The starting design is a nanobody that sits against a WGR domain-containing protein, with its CDR3 loop spanning a strand and a helix and its CDR2 loop resting alongside.

Target sequence: MQLRSDMKAIHQQYTYRPLRWRWAVYHETMYRQGDSYPPKLSTIGTKVCEYQTREEARREVYRLNGWTYREKKV

Starting nanobody: QVQLVESGGGLVQAGDSLTLSCAASGRTSNLSAMGWFRQHPGKEREFVASILLLVGLTYYADSVKGRFTISRDDVKNMVYLQMNSLKPEDTAVYYCAASYLFWKLDDIEDYDYWGQGTQVTVSS

Predicted starting complex, target first:
Amino acid sequence: MQLRSDMKAIHQQYTYRPLRWRWAVYHETMYRQGDSYPPKLSTIGTKVCEYQTREEARREVYRLNGWTYREKKV
Amino acid sequence: QVQLVESGGGLVQAGDSLTLSCAASGRTSNLSAMGWFRQHPGKEREFVASILLLVGLTYYADSVKGRFTISRDDVKNMVYLQMNSLKPEDTAVYYCAASYLFWKLDDIEDYDYWGQGTQVTVSS
């Protein structure tokens, strides 16, 4: 996605997303486009790493963001 | 630590309105989203509505769109679910949930904190 001149970065965090048969961790920036209401949002992300499972990727995301990680029950 | 406490549930008749409230307390500054899920008897929790706290953008399940409205009060650390035109099929335990992630707003797996639930019963 190309940045437009009316886009403003409003938030950043690490996230996880499915990528084919694995789970990737991204460093994502959320942009607000213009001043419209409701807000028009978009994200631009850079892949950091990949894991085999969602929970492995989630654990890393929490570590990178400094969030309290609690393992989910299976 | 984040604590969520729901209130406002009860018994109403079809066509009635009801407002659910969710009070968030504790270390809430890193939360990106809050939402409502519901659980019908014998079924798994399903998504109802969510809100991105930073910008106020809202999302709804198709079954409630146009009837339910999620809103927030940042001063009071409250999230509300206004439920209008209630139907018997809306009968469920309603759960407030909160997430650190700003990307996954309708996925139950990505909510970090949950309230105890409040019963909503809609009689015909």

Numbering is sequential along each chain and follows no antibody scheme. In CDR3, the backbones of Y100 and F102 hydrogen bond to the target's Q13, while D107 and D112 form salt bridges with the target's helical R54 and R58. CDR2 lays aliphatic side chains on the target's I10, H11, P39 and L41, and N30 in CDR1 touches the target's W67. All structures and effects on binding here come from a computer model, and none has been measured. Each step mutates the working design, the best so far.

Problem: The binder's F102 packs on the target's H11 and M30, and its backbone bonds to Q13. What does F102W do?

Solution: Predicted binding is improved, and F102W enters the working design. Tryptophan keeps those contacts, spreads onto the target's Q12, Q13, T15 and E28, and hydrogen bonds to E28. The larger ring probably covers this strand surface more fully, and it offers an NH donor that phenylalanine lacks.

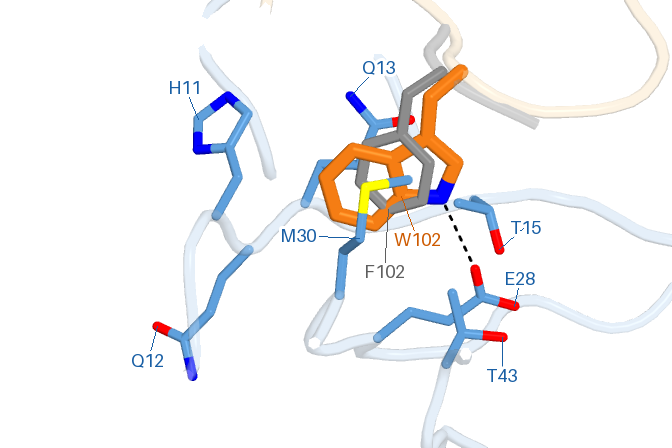
F102W beside the target's H11, Q13, E28 and M30, with the old side chain gray, the new one orange and target residues blue. Dashes in these pictures mark polar contacts in a single prediction; the text goes by what most predictions agree on, which may be fewer bonds.

Problem: In CDR2, L57 rests on the target's L41. How does L57G fare?

Solution: The mutation is expected to hurt, so leucine stays. Glycine makes no lasting contact with the target. Losing a hydrophobic leucine pairing is the likely cost, and extra backbone flexibility may add to it.

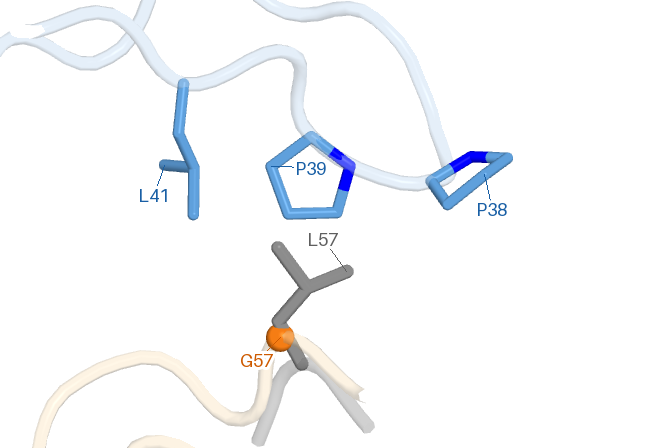
L57G with the target's P38, P39 and L41.

Problem: In the working design, the binder's Y111 has no persistent target contact. What follows from Y111V?

Solution: Predicted binding is essentially unchanged, and tyrosine is retained. Valine only grazes the target's K72, while a few contacts come and go elsewhere. The side chain here seems to contribute little.

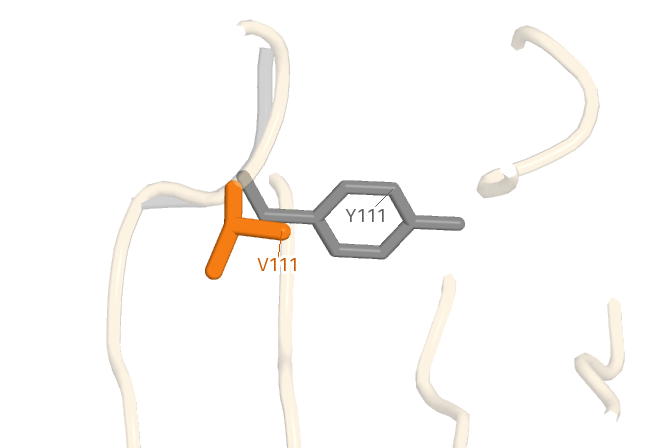
Y111V, with no target residue close enough to be drawn.

Problem: The binder's Y100 packs on the target's Y62 and W67 and bonds to Q13 through its backbone, while W102 covers the patch around the target's H11, E28 and M30. What happens with Y100I+W102T?

Solution: The variant is predicted to bind far worse and is dropped. The model cannot place it reliably, so there are no new contacts to read. Replacing two large rings with short, branched side chains plausibly removes much of the packing, though the blame cannot be divided.

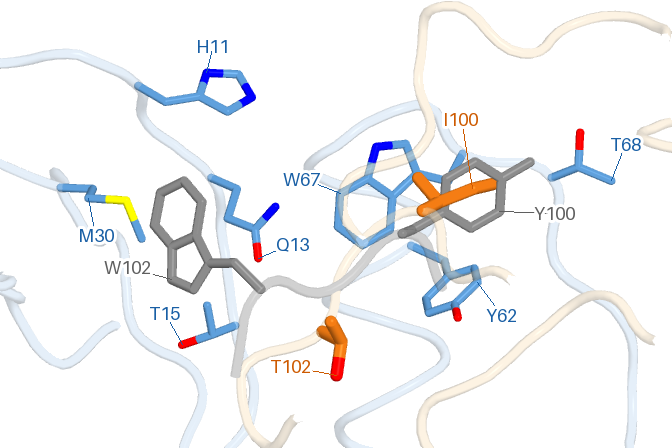
Y100I+W102T laid onto the earlier design's pose, with the target's H11, Q13, M30, Y62 and W67.

Problem: T58 in CDR2 makes no regular target contact. D110 in CDR3 hydrogen bonds to the target's Y16 and forms a salt bridge with its R54. What does T58P+D110F do?

Solution: The modelled interface improves, and both mutations are carried forward. F110 packs on the target's Y16, while P58 stays out of contact. Aromatic packing may be worth more than polar bonds that compete with water, but proline could also help by stiffening the binder. Neither mutation is tested alone.

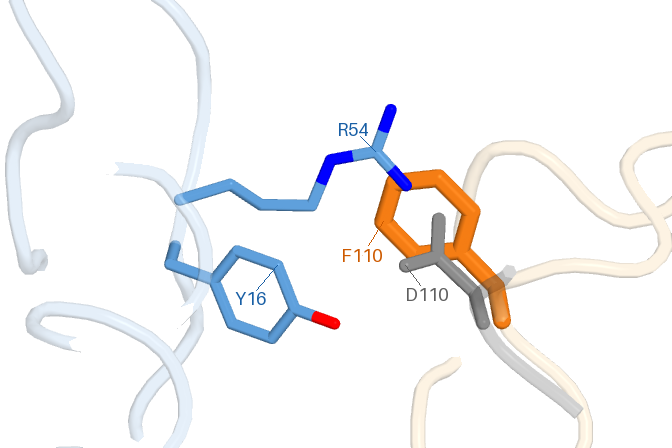
D110F with the target's Y16 and R54.

Problem: The binder's N30 touches the target's W67, and the binder's L54 lies on the target's I10 and H11. What comes of N30F+L54F?

Solution: Predicted binding stays about level, and the pair is not adopted. F30 still meets W67, and F54 keeps H11 but loses I10. The rings find no new partners, which may be why added bulk brings no gain.

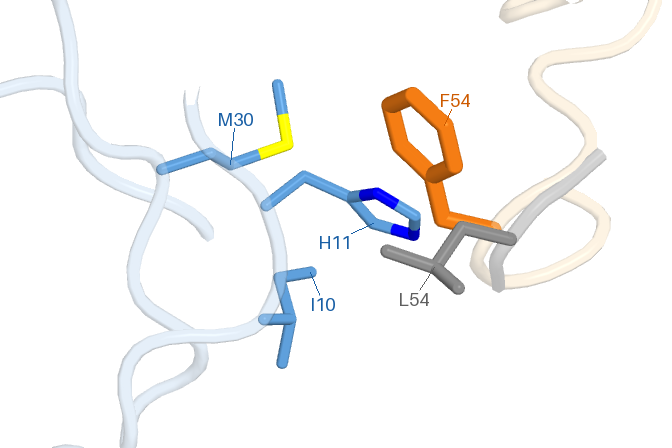
L54F with the target's I10, H11 and M30.

Problem: Y100 lies against the target's Y62 and W67, and W102 hydrogen bonds to the target's E28 amid broad packing. How does Y100P+W102F compare?

Solution: Predicted binding is reduced, so the working design stands. Both backbone bonds to the target's Q13 survive, but P100 loses Y62, and F102 loses Q12, T43 and the bond to E28. Undoing the first step probably explains at least part of the decline, leaving proline's share uncertain.

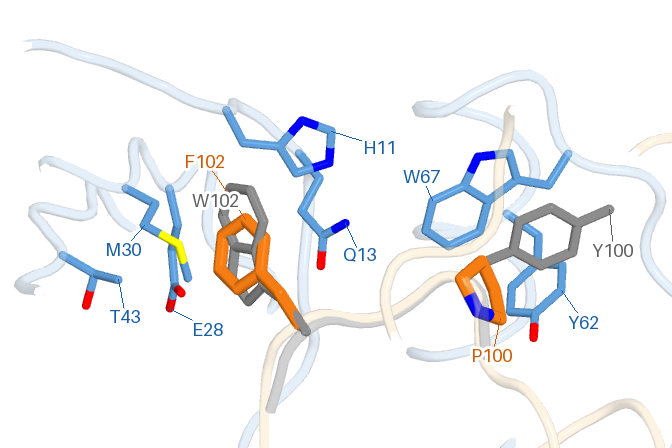
Y100P+W102F with the target's Q13, E28, T43, Y62 and W67.

Problem: The binder's L101 nestles among the target's T15, Y16 and W67. What is the effect of L101W?

Solution: The modelled interface deteriorates sharply, and leucine remains. Tryptophan keeps those neighbours and adds the target's V61, yet the binder's S32 and the W102 backbone both lose their bonds to the target's Q13. The double ring may be too bulky to fit without shifting the surrounding loops.

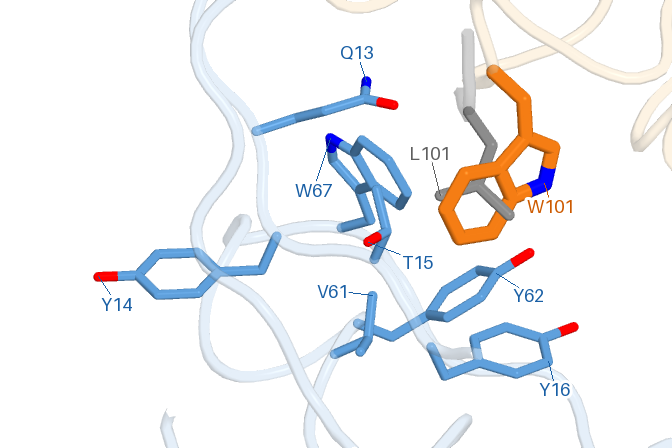
L101W with the target's T15, Y16, V61 and W67.

Problem: The binder's D112 forms a salt bridge with the target's R58 and hydrogen bonds to Y62, a ring that the binder's Y100 also packs on. What does Y100S+D112F do?

Solution: The pair is predicted to impair binding and is set aside. S100 still touches the target's W67 but loses Y62 and its backbone bond to Q13. F112 packs on the target's R58 and K72, with no salt bridge. Either mutation could be responsible, and a few new contacts elsewhere apparently fail to compensate.

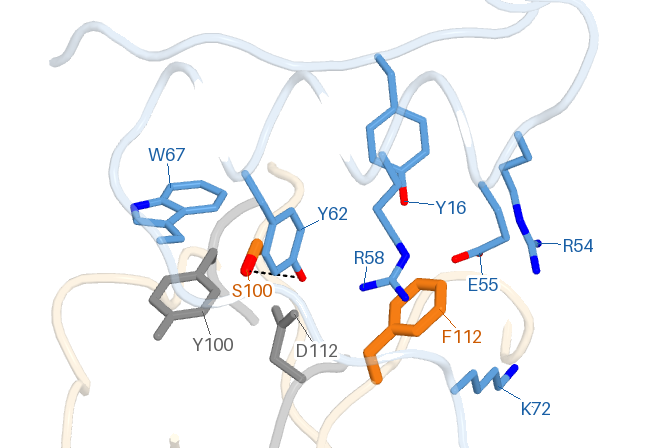
Y100S+D112F with the target's R58, Y62, W67 and K72.

Problem: V55 in CDR2 touches the target's P39 and L41. E109 in CDR3 lies against the target's R54, with a backbone bond to K72. What results from V55I+E109R?

Solution: Predicted binding is greatly reduced, and neither mutation is kept. I55 has the same partners as valine. R109 makes backbone bonds to the target's R54 and K72 but puts a positive charge beside R54, and W102 loses its backbone bond to the target's Q13. Repulsion is a plausible cause, although an effect of isoleucine cannot be excluded.

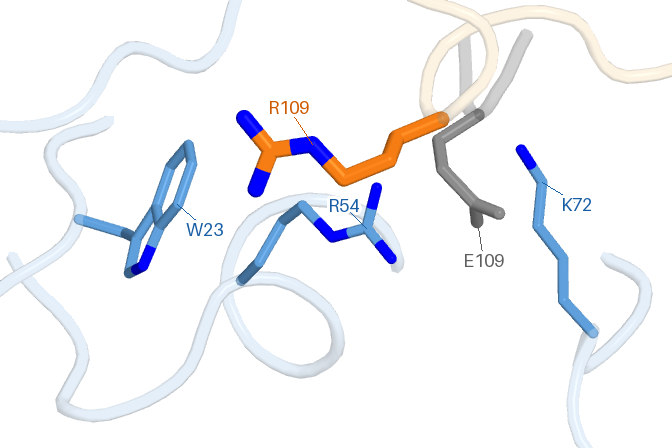
E109R with the target's W23, R54 and K72.

Problem: S32 in CDR1 hydrogen bonds to the target's Q13. How does S32Y fare?

Solution: It is expected to hurt considerably, so serine stays. Tyrosine packs on and bonds to the target's H11 instead, while W102 loses its backbone bond to Q13 and its contact with T15. A large ring probably crowds a spot suited to a small polar group.

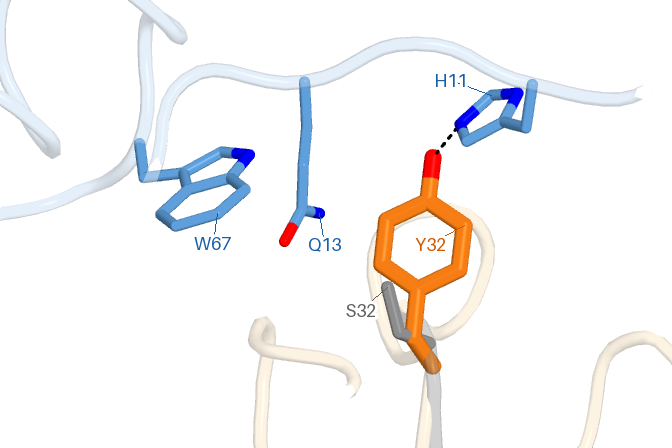
S32Y with the target's H11, Q13 and W67.

Problem: L52 in CDR2 only brushes the target's L41. What does L52Y do?

Solution: The variant is predicted to bind better and becomes the working design. Tyrosine packs on the target's M30 and L41 and hydrogen bonds to H11, although W102 loses touch with T15. The ring seems to fill space that leucine leaves open, bringing a hydroxyl within reach of the histidine.

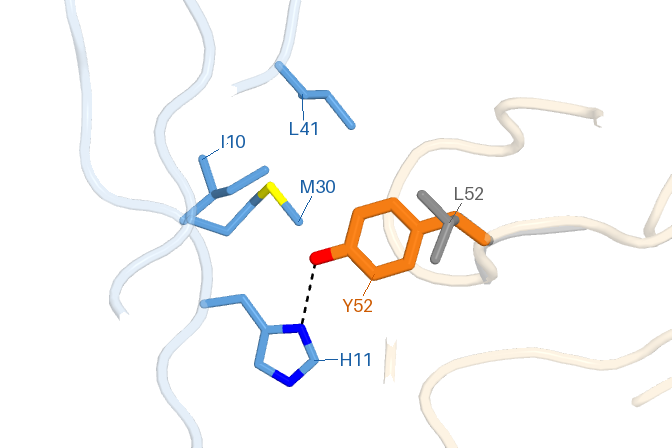
L52Y with the target's H11, M30 and L41.

Problem: The binder's W102 now spans the target's H11 to Q13, E28 to M30, and T43. What happens with W102Q?

Solution: Predicted binding falls steeply, and tryptophan is retained. Glutamine keeps the backbone bond to the target's Q13 but packs only on Q13 and M30. The binder's S32 and Y52 also lose their hydrogen bonds. Glutamine can donate a hydrogen bond too, so this result suggests that the broad, rigid ring matters.

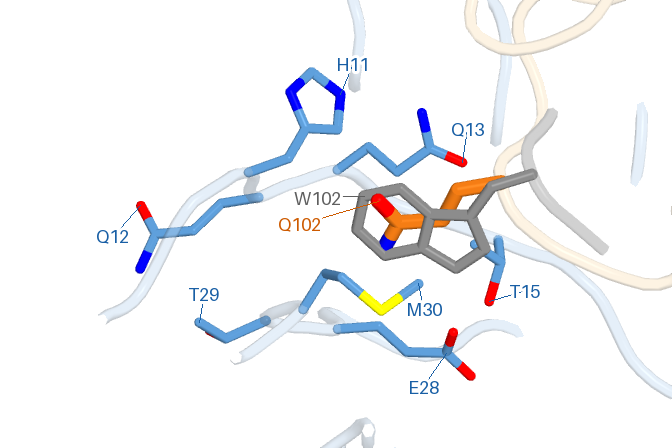
W102Q with the target's H11, Q13, E28 and M30.

Problem: The binder's E109 now forms a salt bridge with the target's R54 and a backbone bond to K72. What does E109L do?

Solution: Predicted binding hardly moves, and glutamate stays. Leucine packs on R54 and preserves the backbone bond. The salt bridge therefore appears replaceable by packing. Together with the earlier arginine variant, this suggests that avoiding a positive charge matters more here than supplying a negative one.

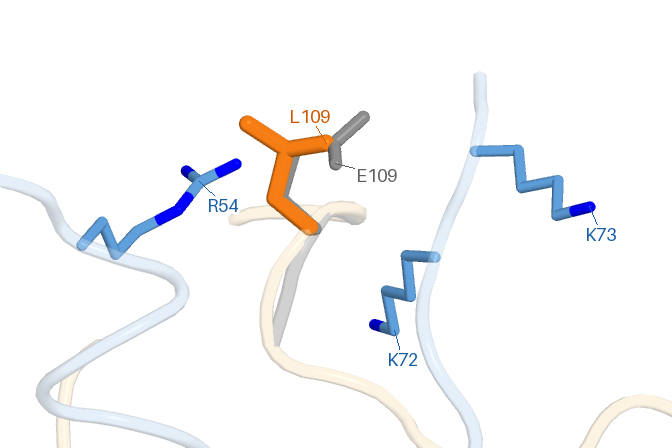
E109L with the target's R54, K72 and K73.

Problem: The binder's N30 rests on the target's W67, and W102 covers the strand surface around the target's E28. What comes of N30Y+W102V?

Solution: The modelled interface deteriorates severely, and the pair is discarded. No trustworthy pose emerges. Valine is the likelier culprit, since glutamine alone at 102 is very costly and a ring at binder position 30 was tolerated in an earlier pair. This step cannot separate the two mutations, however.

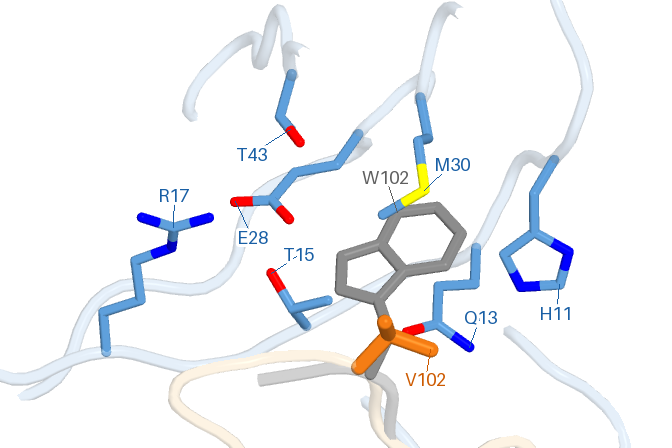
W102V with the target's H11, Q13, E28 and M30.

Problem: The binder's L101 still sits among the target's T15, Y16 and W67. How does L101F compare?

Solution: Predicted binding is about the same, so leucine is kept. Phenylalanine adds the target's V61 and Y62, while W102 loses its bonds to the target's Q13 and E28. Gains and losses may cancel. That same Q13 bond also breaks with L101W, so its loss alone cannot explain why the bigger ring fares so much worse.

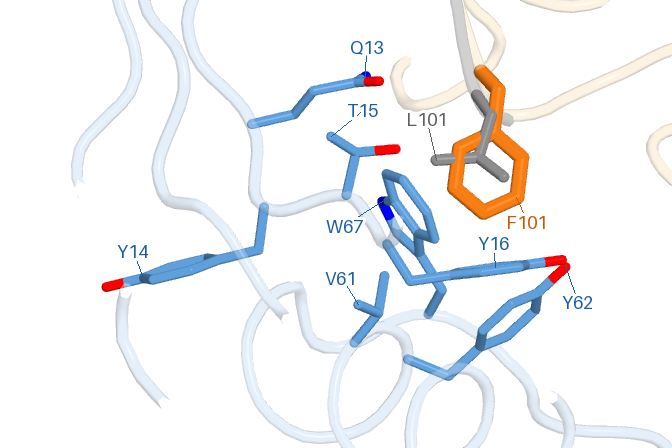
L101F with the target's Y16, V61, Y62 and W67.

The best design overall carries L52Y+T58P+F102W+D110F. It is predicted to bind far better than the start, and its interface is modelled with confidence.

Final nanobody: QVQLVESGGGLVQAGDSLTLSCAASGRTSNLSAMGWFRQHPGKEREFVASIYLLVGLPYYADSVKGRFTISRDDVKNMVYLQMNSLKPEDTAVYYCAASYLWWKLDDIEFYDYWGQGTQVTVSS

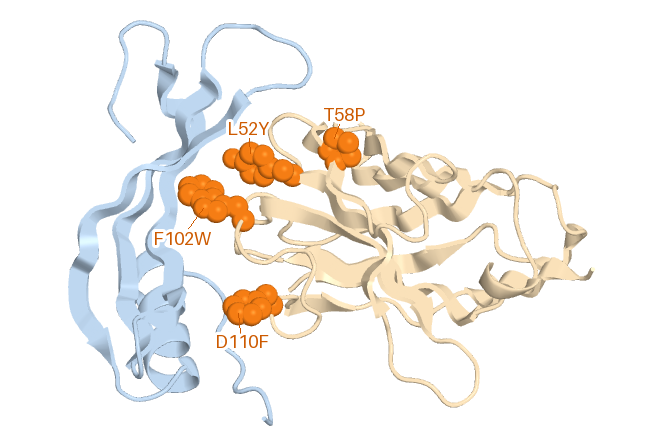
The whole final complex, with the target pale blue, the binder pale orange and the side chains that differ from the start as orange spheres.

Against this target, the predictions favor broad aromatic cover of the strand surface around H11, Q13, E28 and M30. Tryptophan at binder position 102 supplies it most clearly, joined by tyrosine at 52. They also favor a small polar residue at binder position 32 to meet the target's Q13, leucine at 57 against the target's L41, and nothing bulkier than leucine or phenylalanine at 101.

The evidence from paired mutations is less certain. It supports tyrosine at binder position 100 against the target's Y62 and W67, aspartate at 112 facing the target's R58, and phenylalanine at 110 on the target's Y16, accompanied by proline at 58. Binder positions 109 and 111 allow some latitude. The predictions argue against shrinking 102, stripping the side chain from 57, crowding 32 or 101, and probably placing a positive charge beside the target's R54.